Sequence Changes in a Minibinder Against a DUF4286 Domain-Containing Protein

The target was a DUF4286 domain-containing protein, possibly a single domain of it.

Target sequence: MIIYNVTVKVEAGIADAWLEWLLNEHIPDIMATECFSDYKVVRLLEVDDTEGPTYAIQYHADSKALYNHYIIKHAADMRQKSFDKWGERFIAFRSVMQIVK

Starting minibinder, the first reference: MSRKYYIRVVRFARQLLELARRQGGLNPLIRGILIRIKETMEDLIESNNGSLDEEEEKLYRELKIVYKQLKDYIKEHNQ

Modelled complex:
């Protein structure tokens, strides 16, 4: 199992609207690509929240091939949609992990 | 991208590196940040046609410092 992890700091002024958009539009769009079988949304604790909250969105891909397909075919468009909506008001760092157990 | 945006990228990267130092692990996250910081450094130069003013030079140096710190973290935590 592969985890595609997106760690995001969201400007405080948009955080509620961004989270609503994330859950109701963005995640559904990503899941509709059929590259991922599940997801989790978590908020990071013990991190400086002065500029806004930090979330991690973890998409579960059943294989590296499905993850690679998402990156090649869909990721750029999904990043552009996010930027078109929110511009510079959020910052994302992306990483990939494999579930060991 | 605006100068405020680049400053916020540096700050966020430092926050996550500090979290990693306290908790240990997190090499996949730190590698992702490393890539993003390198891209940010390249974008800062490209956006200004290779000619940075005093504030942009300071920002570029901060990105470089953070980049080094991220690389050192990964090296120290062998993954």
């Amino acid at each position: 199992m592969i985890i595609y992890n997106v760690t995001v700091k969201v400007e405080a002024g948009i955080a509620d609207a961004w989270l609503e958009w994330l859950l109701n539009e963005h995640i559904p769009d990503i899941m509709a690509t059929e590259c991922f079988s599940d997801y989790k949304v978590v908020r990071l604790l013990e991190v400086d929240d002065t500029e806004g909250p930090t979330y991690a969105i973890q998409y579960h891909a059943d294989s590296k091939a499905l993850y690679n397909h998402y990156i090649i075919k869909h990721a750029a468009d999904m990043r552009q949609k996010s930027f078109d909506k929110w511009g510079e008001r959020f910052i994302a760092f992306r990483s990939v992990m494999q579930i060991v157990k | 991208m605006s100068r405020k945006y680049y400053i916020r990228v540096v700050r966020f990267a430092r926050q996550l590196l500090e979290l990693a130092r306290r908790q240990g692990g997190l090499n996949p996250l730190i590698r992702g940040i490393l890539i993003r910081i390198k891209e940010t450094m390249e974008d800062l130069i490209e956006s200004n046609n290779g000619s940075l003013d005093e504030e942009e030079e300071k920002l570029y140096r901060e990105l470089k410092i953070v980049y080094k710190q991220l690389k050192d973290y990964i090296k120290e935590h062998n993954q």

All structures and outcomes below were computed with a structure prediction model, not measured, and real binding may differ.

1. Round 1 combined Q15W and L16M, neighbors on the binder's first helix. The double mutant was far less likely to bind than the reference, by the model. In the reference, Q15 hydrogen-bonded to the target's K9 and packed against D48, while L16 packed against the target's F93. W15 lay against V47 and D48 but lost the K9 bond, and M16 made no lasting contact. A likely reason is that tryptophan's large, mostly nonpolar side chain replaced a polar one beside charged residues. The reference was unchanged.

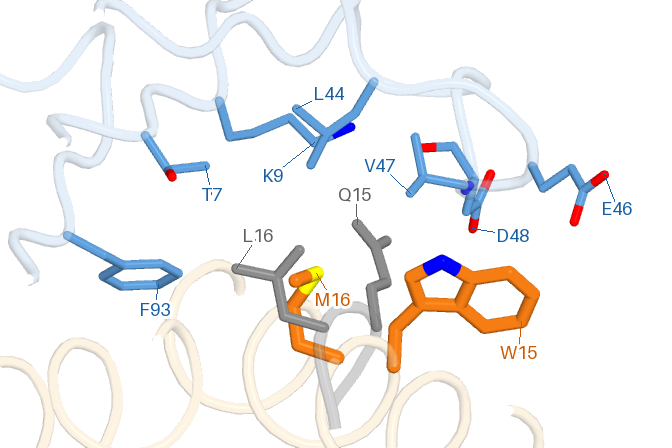
Close-up of Q15W and L16M near the target's K9, V47, D48 and F93, with the old side chains in gray, the new ones in orange and the target's residues in blue. Dashes in these pictures mark polar contacts in a single prediction; a bond that most other predictions lack is treated as absent in the text.

2. Round 2 paired M1L, in the loop at the binder's start, with L16S on the first helix. By the model, this version was far less likely to bind, and the reference stayed in place. M1 had packed against the target's F83 and E88, and L16 against F93. The mutant's placement on the target was too uncertain for its new contacts to be read. Serine is small and polar, so it probably suited the nonpolar surface of F93 poorly, but the pair was not separated.

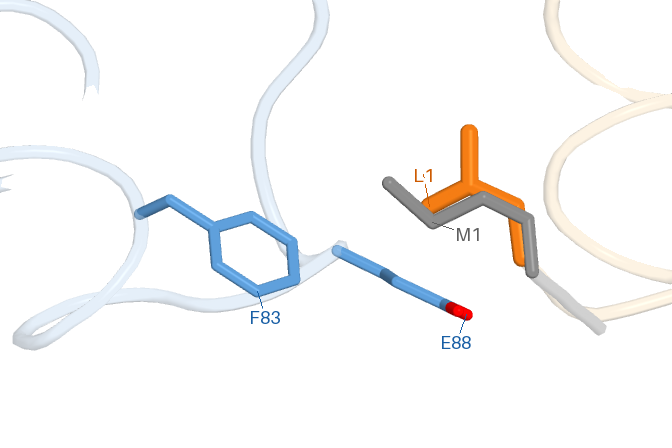
Close-up of M1L near the target's F83 and E88.

3. Round 3 introduced R11E and Q15G, both on the first helix. The result was less likely to bind than the reference, by the model, and was dropped. R11 had formed a salt bridge with E51, in a loop of the target. E11 put a negative charge near that same negative residue. G15, which has no side chain to offer, lost both the hydrogen bond to K9 and the packing on D48. Charge repulsion at E51 probably contributed, though the loss at position 15 could have mattered as well.

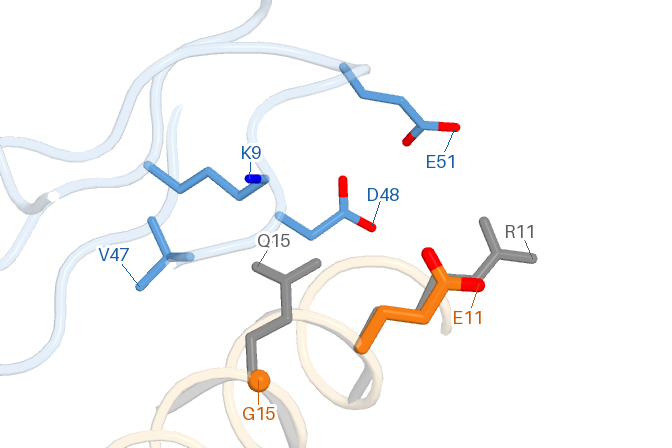
Close-up of R11E and Q15G near the target's K9, D48 and E51.

4. In round 4, F12M on the first helix was joined by P28M on the second. The model rated the pair far less likely to bind, so the reference was kept. F12 had packed against six target residues: T7, V8, K9, T54, I91 and F93. M12 held all of them except T54, and M28 still packed against the target's M97, as P28 had. Elsewhere, the binder's A13 lost F93 and its Q15 lost the bond to K9. Losing the aromatic ring at position 12 may have hurt, but these modest contact changes do not fully explain so large a drop.

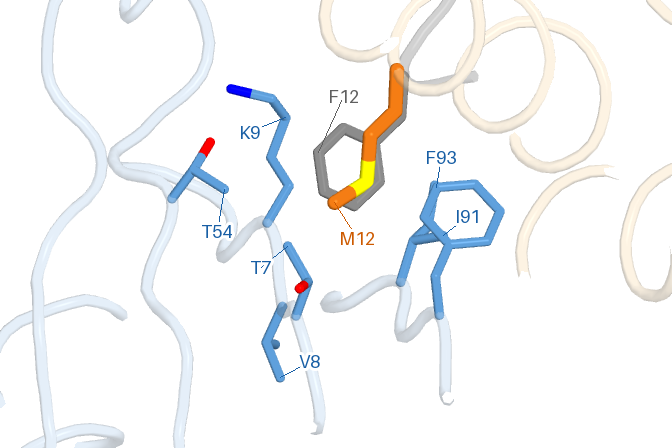
Close-up of F12M near the target's T7, V8, K9, T54, I91 and F93.

5. Round 5 tested R8S on the first helix together with R36E on the second. This double mutant was less likely to bind, by the model, and the reference did not change. The side chain of R8 had hydrogen-bonded to the backbone of the target's E88 and packed against I91; S8 made only slight contact with E51 and I91. E36 still packed against F93, as R36 had. Serine was probably too short to replace arginine's reach, although the effect of the charge reversal at position 36 was not isolated.

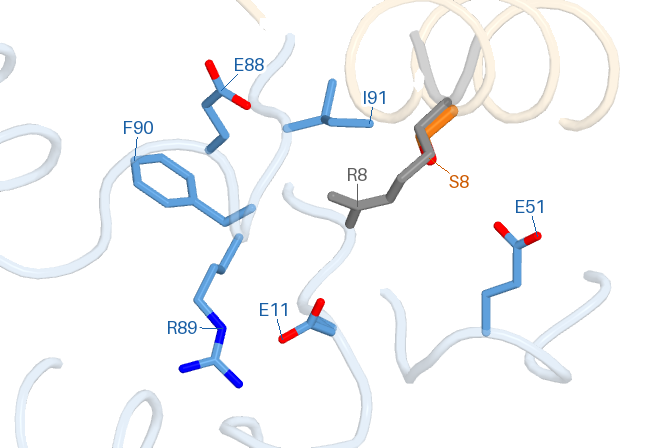
Close-up of R8S near the target's E51, E88 and I91.

6. Round 6 brought in Y5Q and Q15D, both on the first helix. By the model, the new version was less likely to bind than the reference, which therefore remained. Y5 had packed against the target's E88 and I91. The side chain of Q5 gained hydrogen bonds to the backbone of E88 and F90, but no longer packed on I91. D15 hydrogen-bonded to the backbone of D48 and lost the bond to K9. The binder's M1 also came away from F83 and E88. One plausible cause is the acid at position 15, which brought a negative charge close to another one.

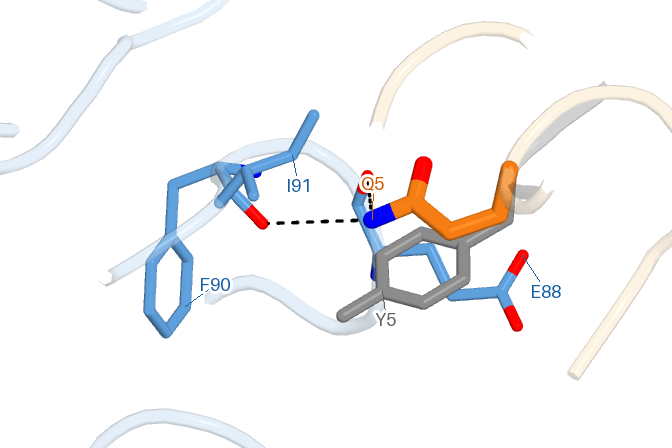
Close-up of Y5Q near the target's E88, F90 and I91.

7. Round 7 made Q15R and L19F on the first helix. The model judged the pair less likely to bind, and neither mutation was carried forward. R15 gained salt bridges with the target's D48 and E51 but gave up the hydrogen bond to K9. F19 packed against E46, where L19 had made only slight contact with L44 and E46. Meanwhile, the binder's V9 lost F93 and its Y5 lost I91. The added salt bridges evidently did not make up for the rest, perhaps because arginine brought a positive charge toward the positive K9.

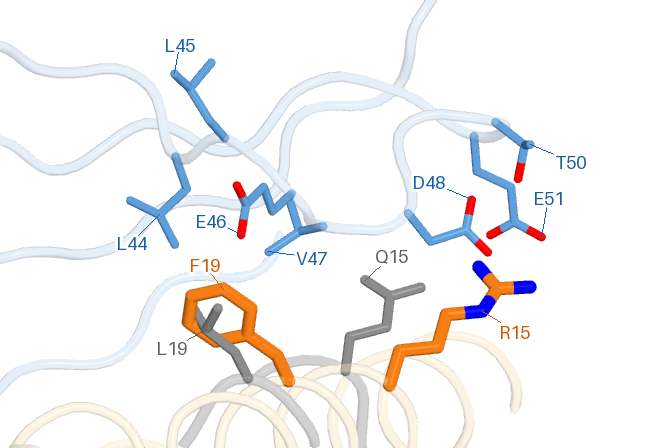
Close-up of Q15R and L19F near the target's L44, E46, D48 and E51.

8. Round 8 joined A13G, on the first helix, with L29E, on the second. The combination was less likely to bind, by the model, and the reference carried on unchanged. A13 had packed against F93, a contact G13 did not keep. L29 had only brushed T7 and S95, whereas E29 packed against the target's L44 and F93. More contact did not mean a better outcome here. A charged glutamate against two nonpolar residues is a poor match, and glycine tends to loosen a helix; either could have contributed.

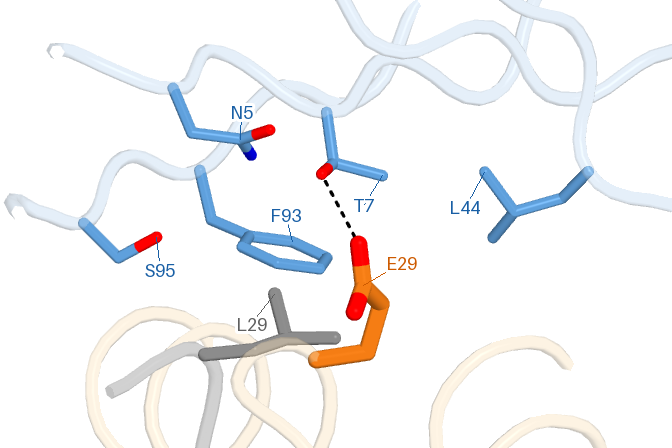
Close-up of L29E near the target's T7, L44, F93 and S95.

9. Round 9 consisted of L16V on the first helix and R36S on the second. It proved far less likely to bind than the reference, by the model, and was set aside. V16 lost the packing on F93 that L16 had provided. S36 still packed against F93, and its side chain added a hydrogen bond to the backbone of the target's R94. Valine is shorter than leucine, which may be why it failed to hold F93. The share due to position 36 remains unknown.

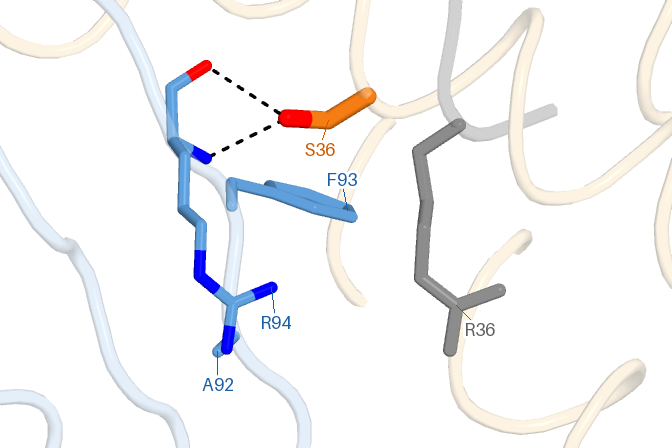
Close-up of R36S near the target's A92, F93 and R94.

10. Round 10 paired F12Y with L16M on the first helix. By the model, the double mutant was less likely to bind, leaving the reference as it was. Y12 gained a hydrogen bond to the target's T54 and still packed against K9 and F93, but lost its packing on T7, V8 and I91. M16 slightly touched L44 and no longer packed against F93. Tyrosine's polar hydroxyl probably fitted this largely nonpolar patch less well than plain phenylalanine, though M16 was also present.

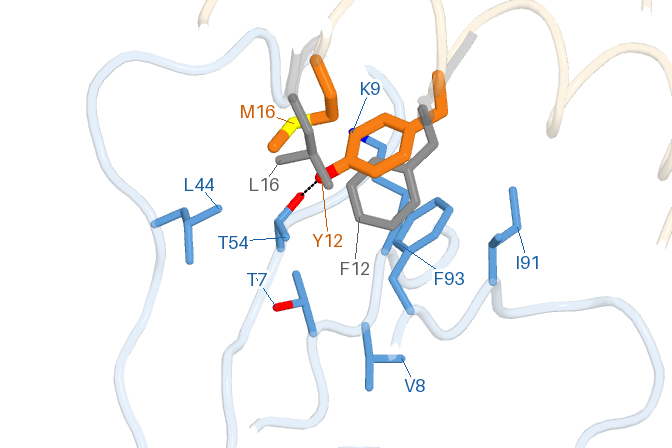
Close-up of F12Y and L16M near the target's T7, V8, K9, T54, I91 and F93.

11. Round 11 placed two acids on the first helix, Y5E and Q23E. The model made this version far less likely to bind, and the reference held. Y5 had packed against E88 and I91, while Q23 had made slight contact with E46. The mutant could not be placed on the target with confidence, so its contacts say little. Both new glutamates replaced uncharged residues near glutamates of the target, and repulsion between like charges is a reasonable explanation.

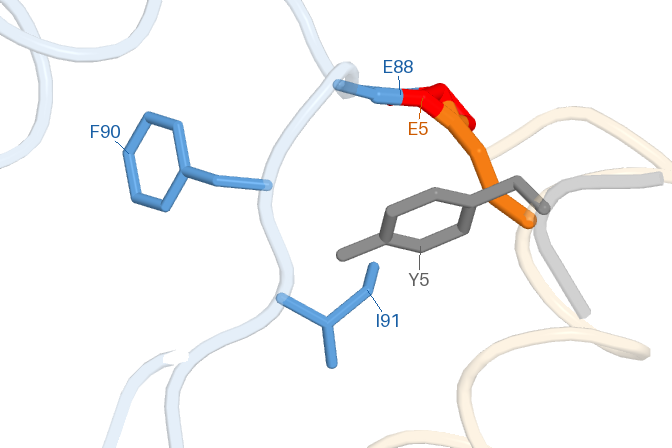
Close-up of Y5E near the target's E88, F90 and I91.

12. Round 12 combined K4R on the first helix with P28A on the second. This version was more likely to bind, by the model, and became the new reference, carrying both mutations forward. K4 had made no lasting contact with the target; R4 slightly touched E11, a loop residue of opposite charge. A28 packed against M97 just as P28 had. The listed contacts hardly changed and do not explain the gain. Alanine generally suits a helix better than proline, which may have helped.

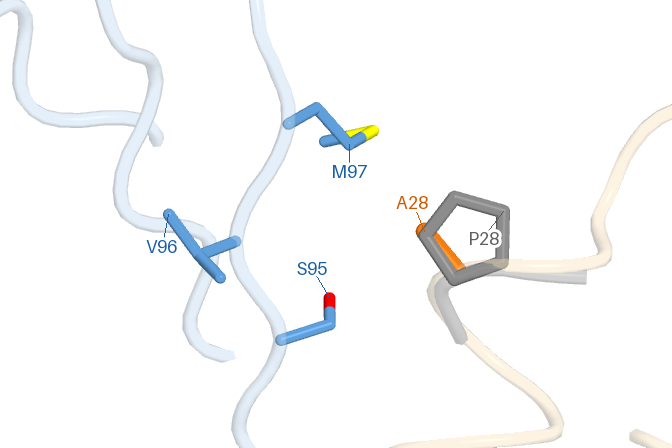
Close-up of P28A near the target's S95 and M97.

13. Round 13 applied S2T, in the loop at the binder's start, and R8V, on the first helix. The double mutant was far less likely to bind than the new reference, by the model, and was rejected. T2 kept the hydrogen bonds to E88 and also packed against it. V8, in contrast, lost the side-chain hydrogen bond to the backbone of E88 and only grazed E51 and I91. Valine cannot form such a bond through its side chain, which probably accounts for part of the loss.

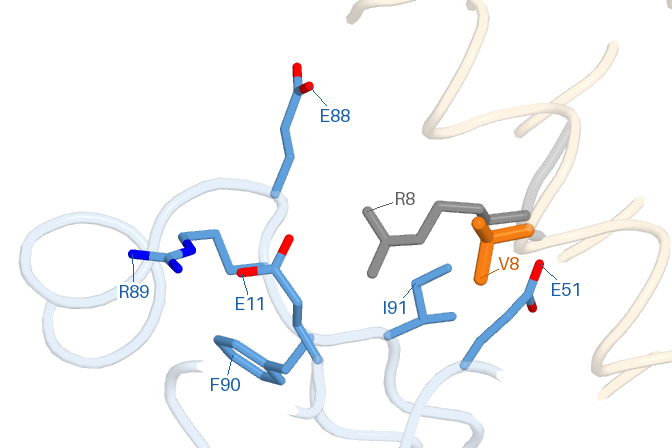
Close-up of R8V near the target's E51, E88 and I91.

14. Round 14 tried L16A on the first helix with R36K on the second. By the model, it was far less likely to bind, and the reference from round 12 stayed. A16 made no lasting contact, so the packing of L16 on F93 disappeared. K36 kept its packing on F93 and its side chain hydrogen-bonded to the backbone of the target's A92. The binder's V9 and A13 also lost F93. Alanine was probably too small to cover that phenylalanine, but this round alone could not clear K36.

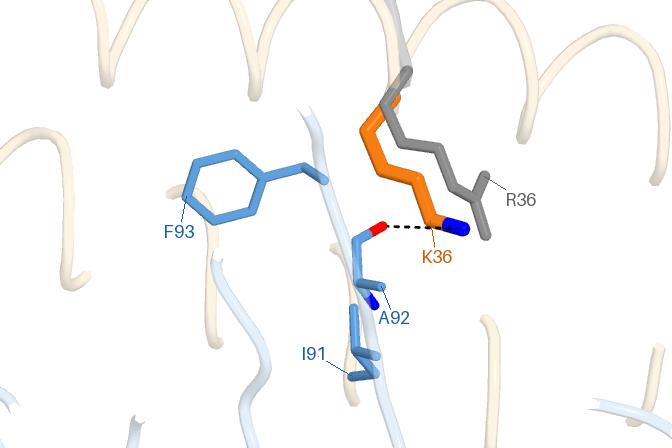
Close-up of R36K near the target's A92 and F93.

15. Round 15 introduced Y5W on the first helix and I33M on the second. The pair was more likely to bind, by the model, and both mutations entered the reference. W5 kept the packing of Y5 on E88 and I91, and its side chain added a hydrogen bond to the backbone of F90. M33 packed against F93, as I33 had. Some neighboring contacts were lost, including those of the binder's V9 and A13 with F93. Tryptophan's larger aromatic surface may have favored this site, though I33M was not tested apart from it.

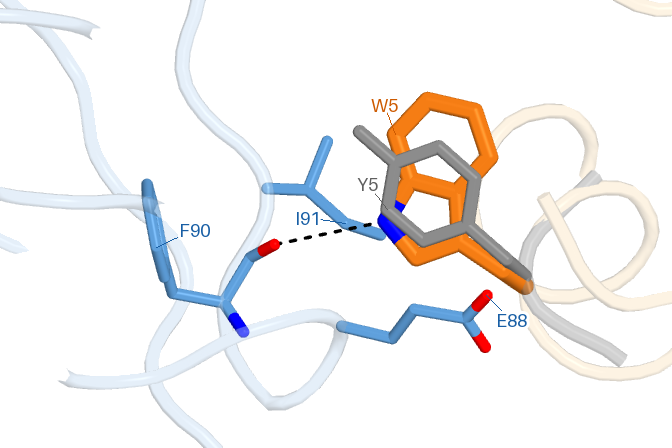
Close-up of Y5W near the target's E88, F90 and I91.

16. Round 16 united L16I on the first helix with R36K on the second. The model found this version more likely to bind, and it became the reference. I16 kept the packing on F93. K36 retained R36's hydrogen bond to the backbone of A92 and its packing on F93, and also packed against A92. R36 had sat near the target's R94, a like charge, and that clash was no longer seen with lysine. R36K had failed beside L16A in round 14, so it was evidently not harmful in every setting; keeping a bulky nonpolar residue at position 16 probably mattered.

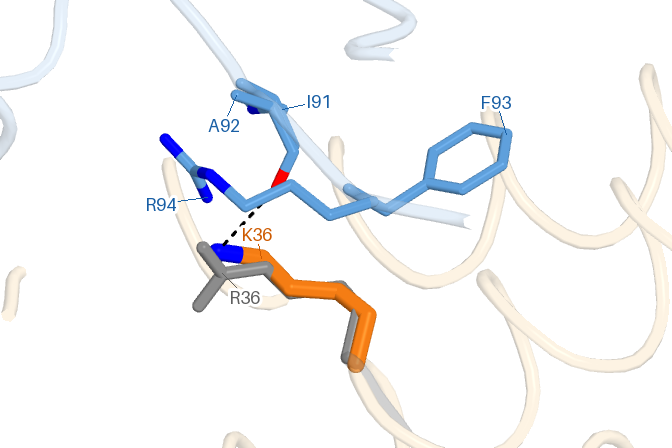
Close-up of R36K near the target's A92, F93 and R94.

17. Round 17 put F12Y on the first helix and G32Q on the second. By the model, the result was far less likely to bind, and the reference from round 16 was retained. Y12 hydrogen-bonded to T54 but lost its packing on V8 and I91, much as in round 10. Q32 gained hydrogen bonds to the target's T7 and S95, where G32 had made only slight contact. The binder's R4 lost its salt bridge with E11, and Q15 its bond to K9. New polar contacts did not offset these losses, and the nonpolar packing given up at position 12 is a likely factor.

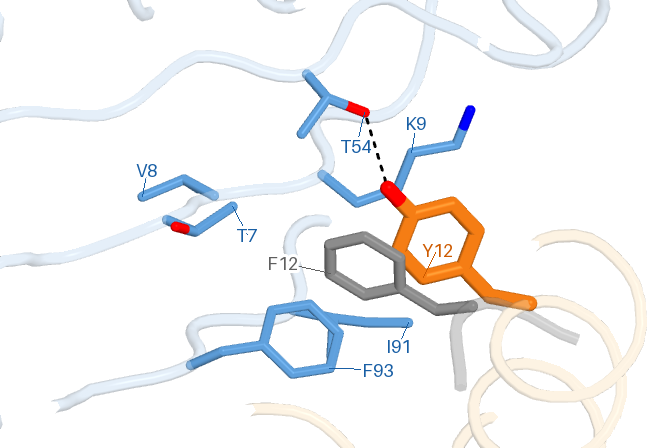
Close-up of F12Y near the target's V8, K9, T54, I91 and F93.

The best design was therefore the round 16 version, which carried K4R, Y5W, L16I, P28A, I33M and R36K. By the model, it was far more likely to bind than the starting design.

Final sequence: MSRRWYIRVVRFARQILELARRQGGLNALIRGMLIKIKETMEDLIESNNGSLDEEEEKLYRELKIVYKQLKDYIKEHNQ

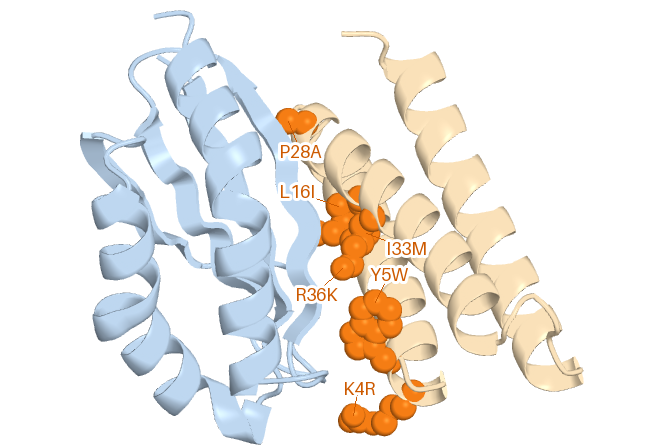
The whole final complex, with the target in pale blue, the binder in pale orange and the side chains that differ from the start shown as orange spheres.

The predictions favored a binder whose first helix lays a nonpolar face on the target's strands and places polar or positive side chains near its acidic loops. Because every round changed two positions, these lessons are tentative.

F93 was the center of the nonpolar contact. Position 16 favored leucine or isoleucine; methionine, valine, alanine and serine appeared only in versions that did worse. Position 12 favored phenylalanine, since methionine and tyrosine both accompanied losses, even when tyrosine gained a hydrogen bond. Position 5 called for a large aromatic residue against E88 and I91, with tryptophan in the best design and glutamine and glutamate in weaker ones.

Around the edge, arginine suited position 8, where it reached the backbone of E88, and position 11, where it faced E51. Glutamine at position 15 bonded to K9 beside D48, and none of its four replacements came with a gain. On the second helix, alanine at 28, methionine at 33 and lysine at 36 all belonged to the best design, although their separate effects are unknown.

The predictions advise against acids near E46, E51 and E88, small or polar residues facing F93, and trading nonpolar packing for one new hydrogen bond or salt bridge.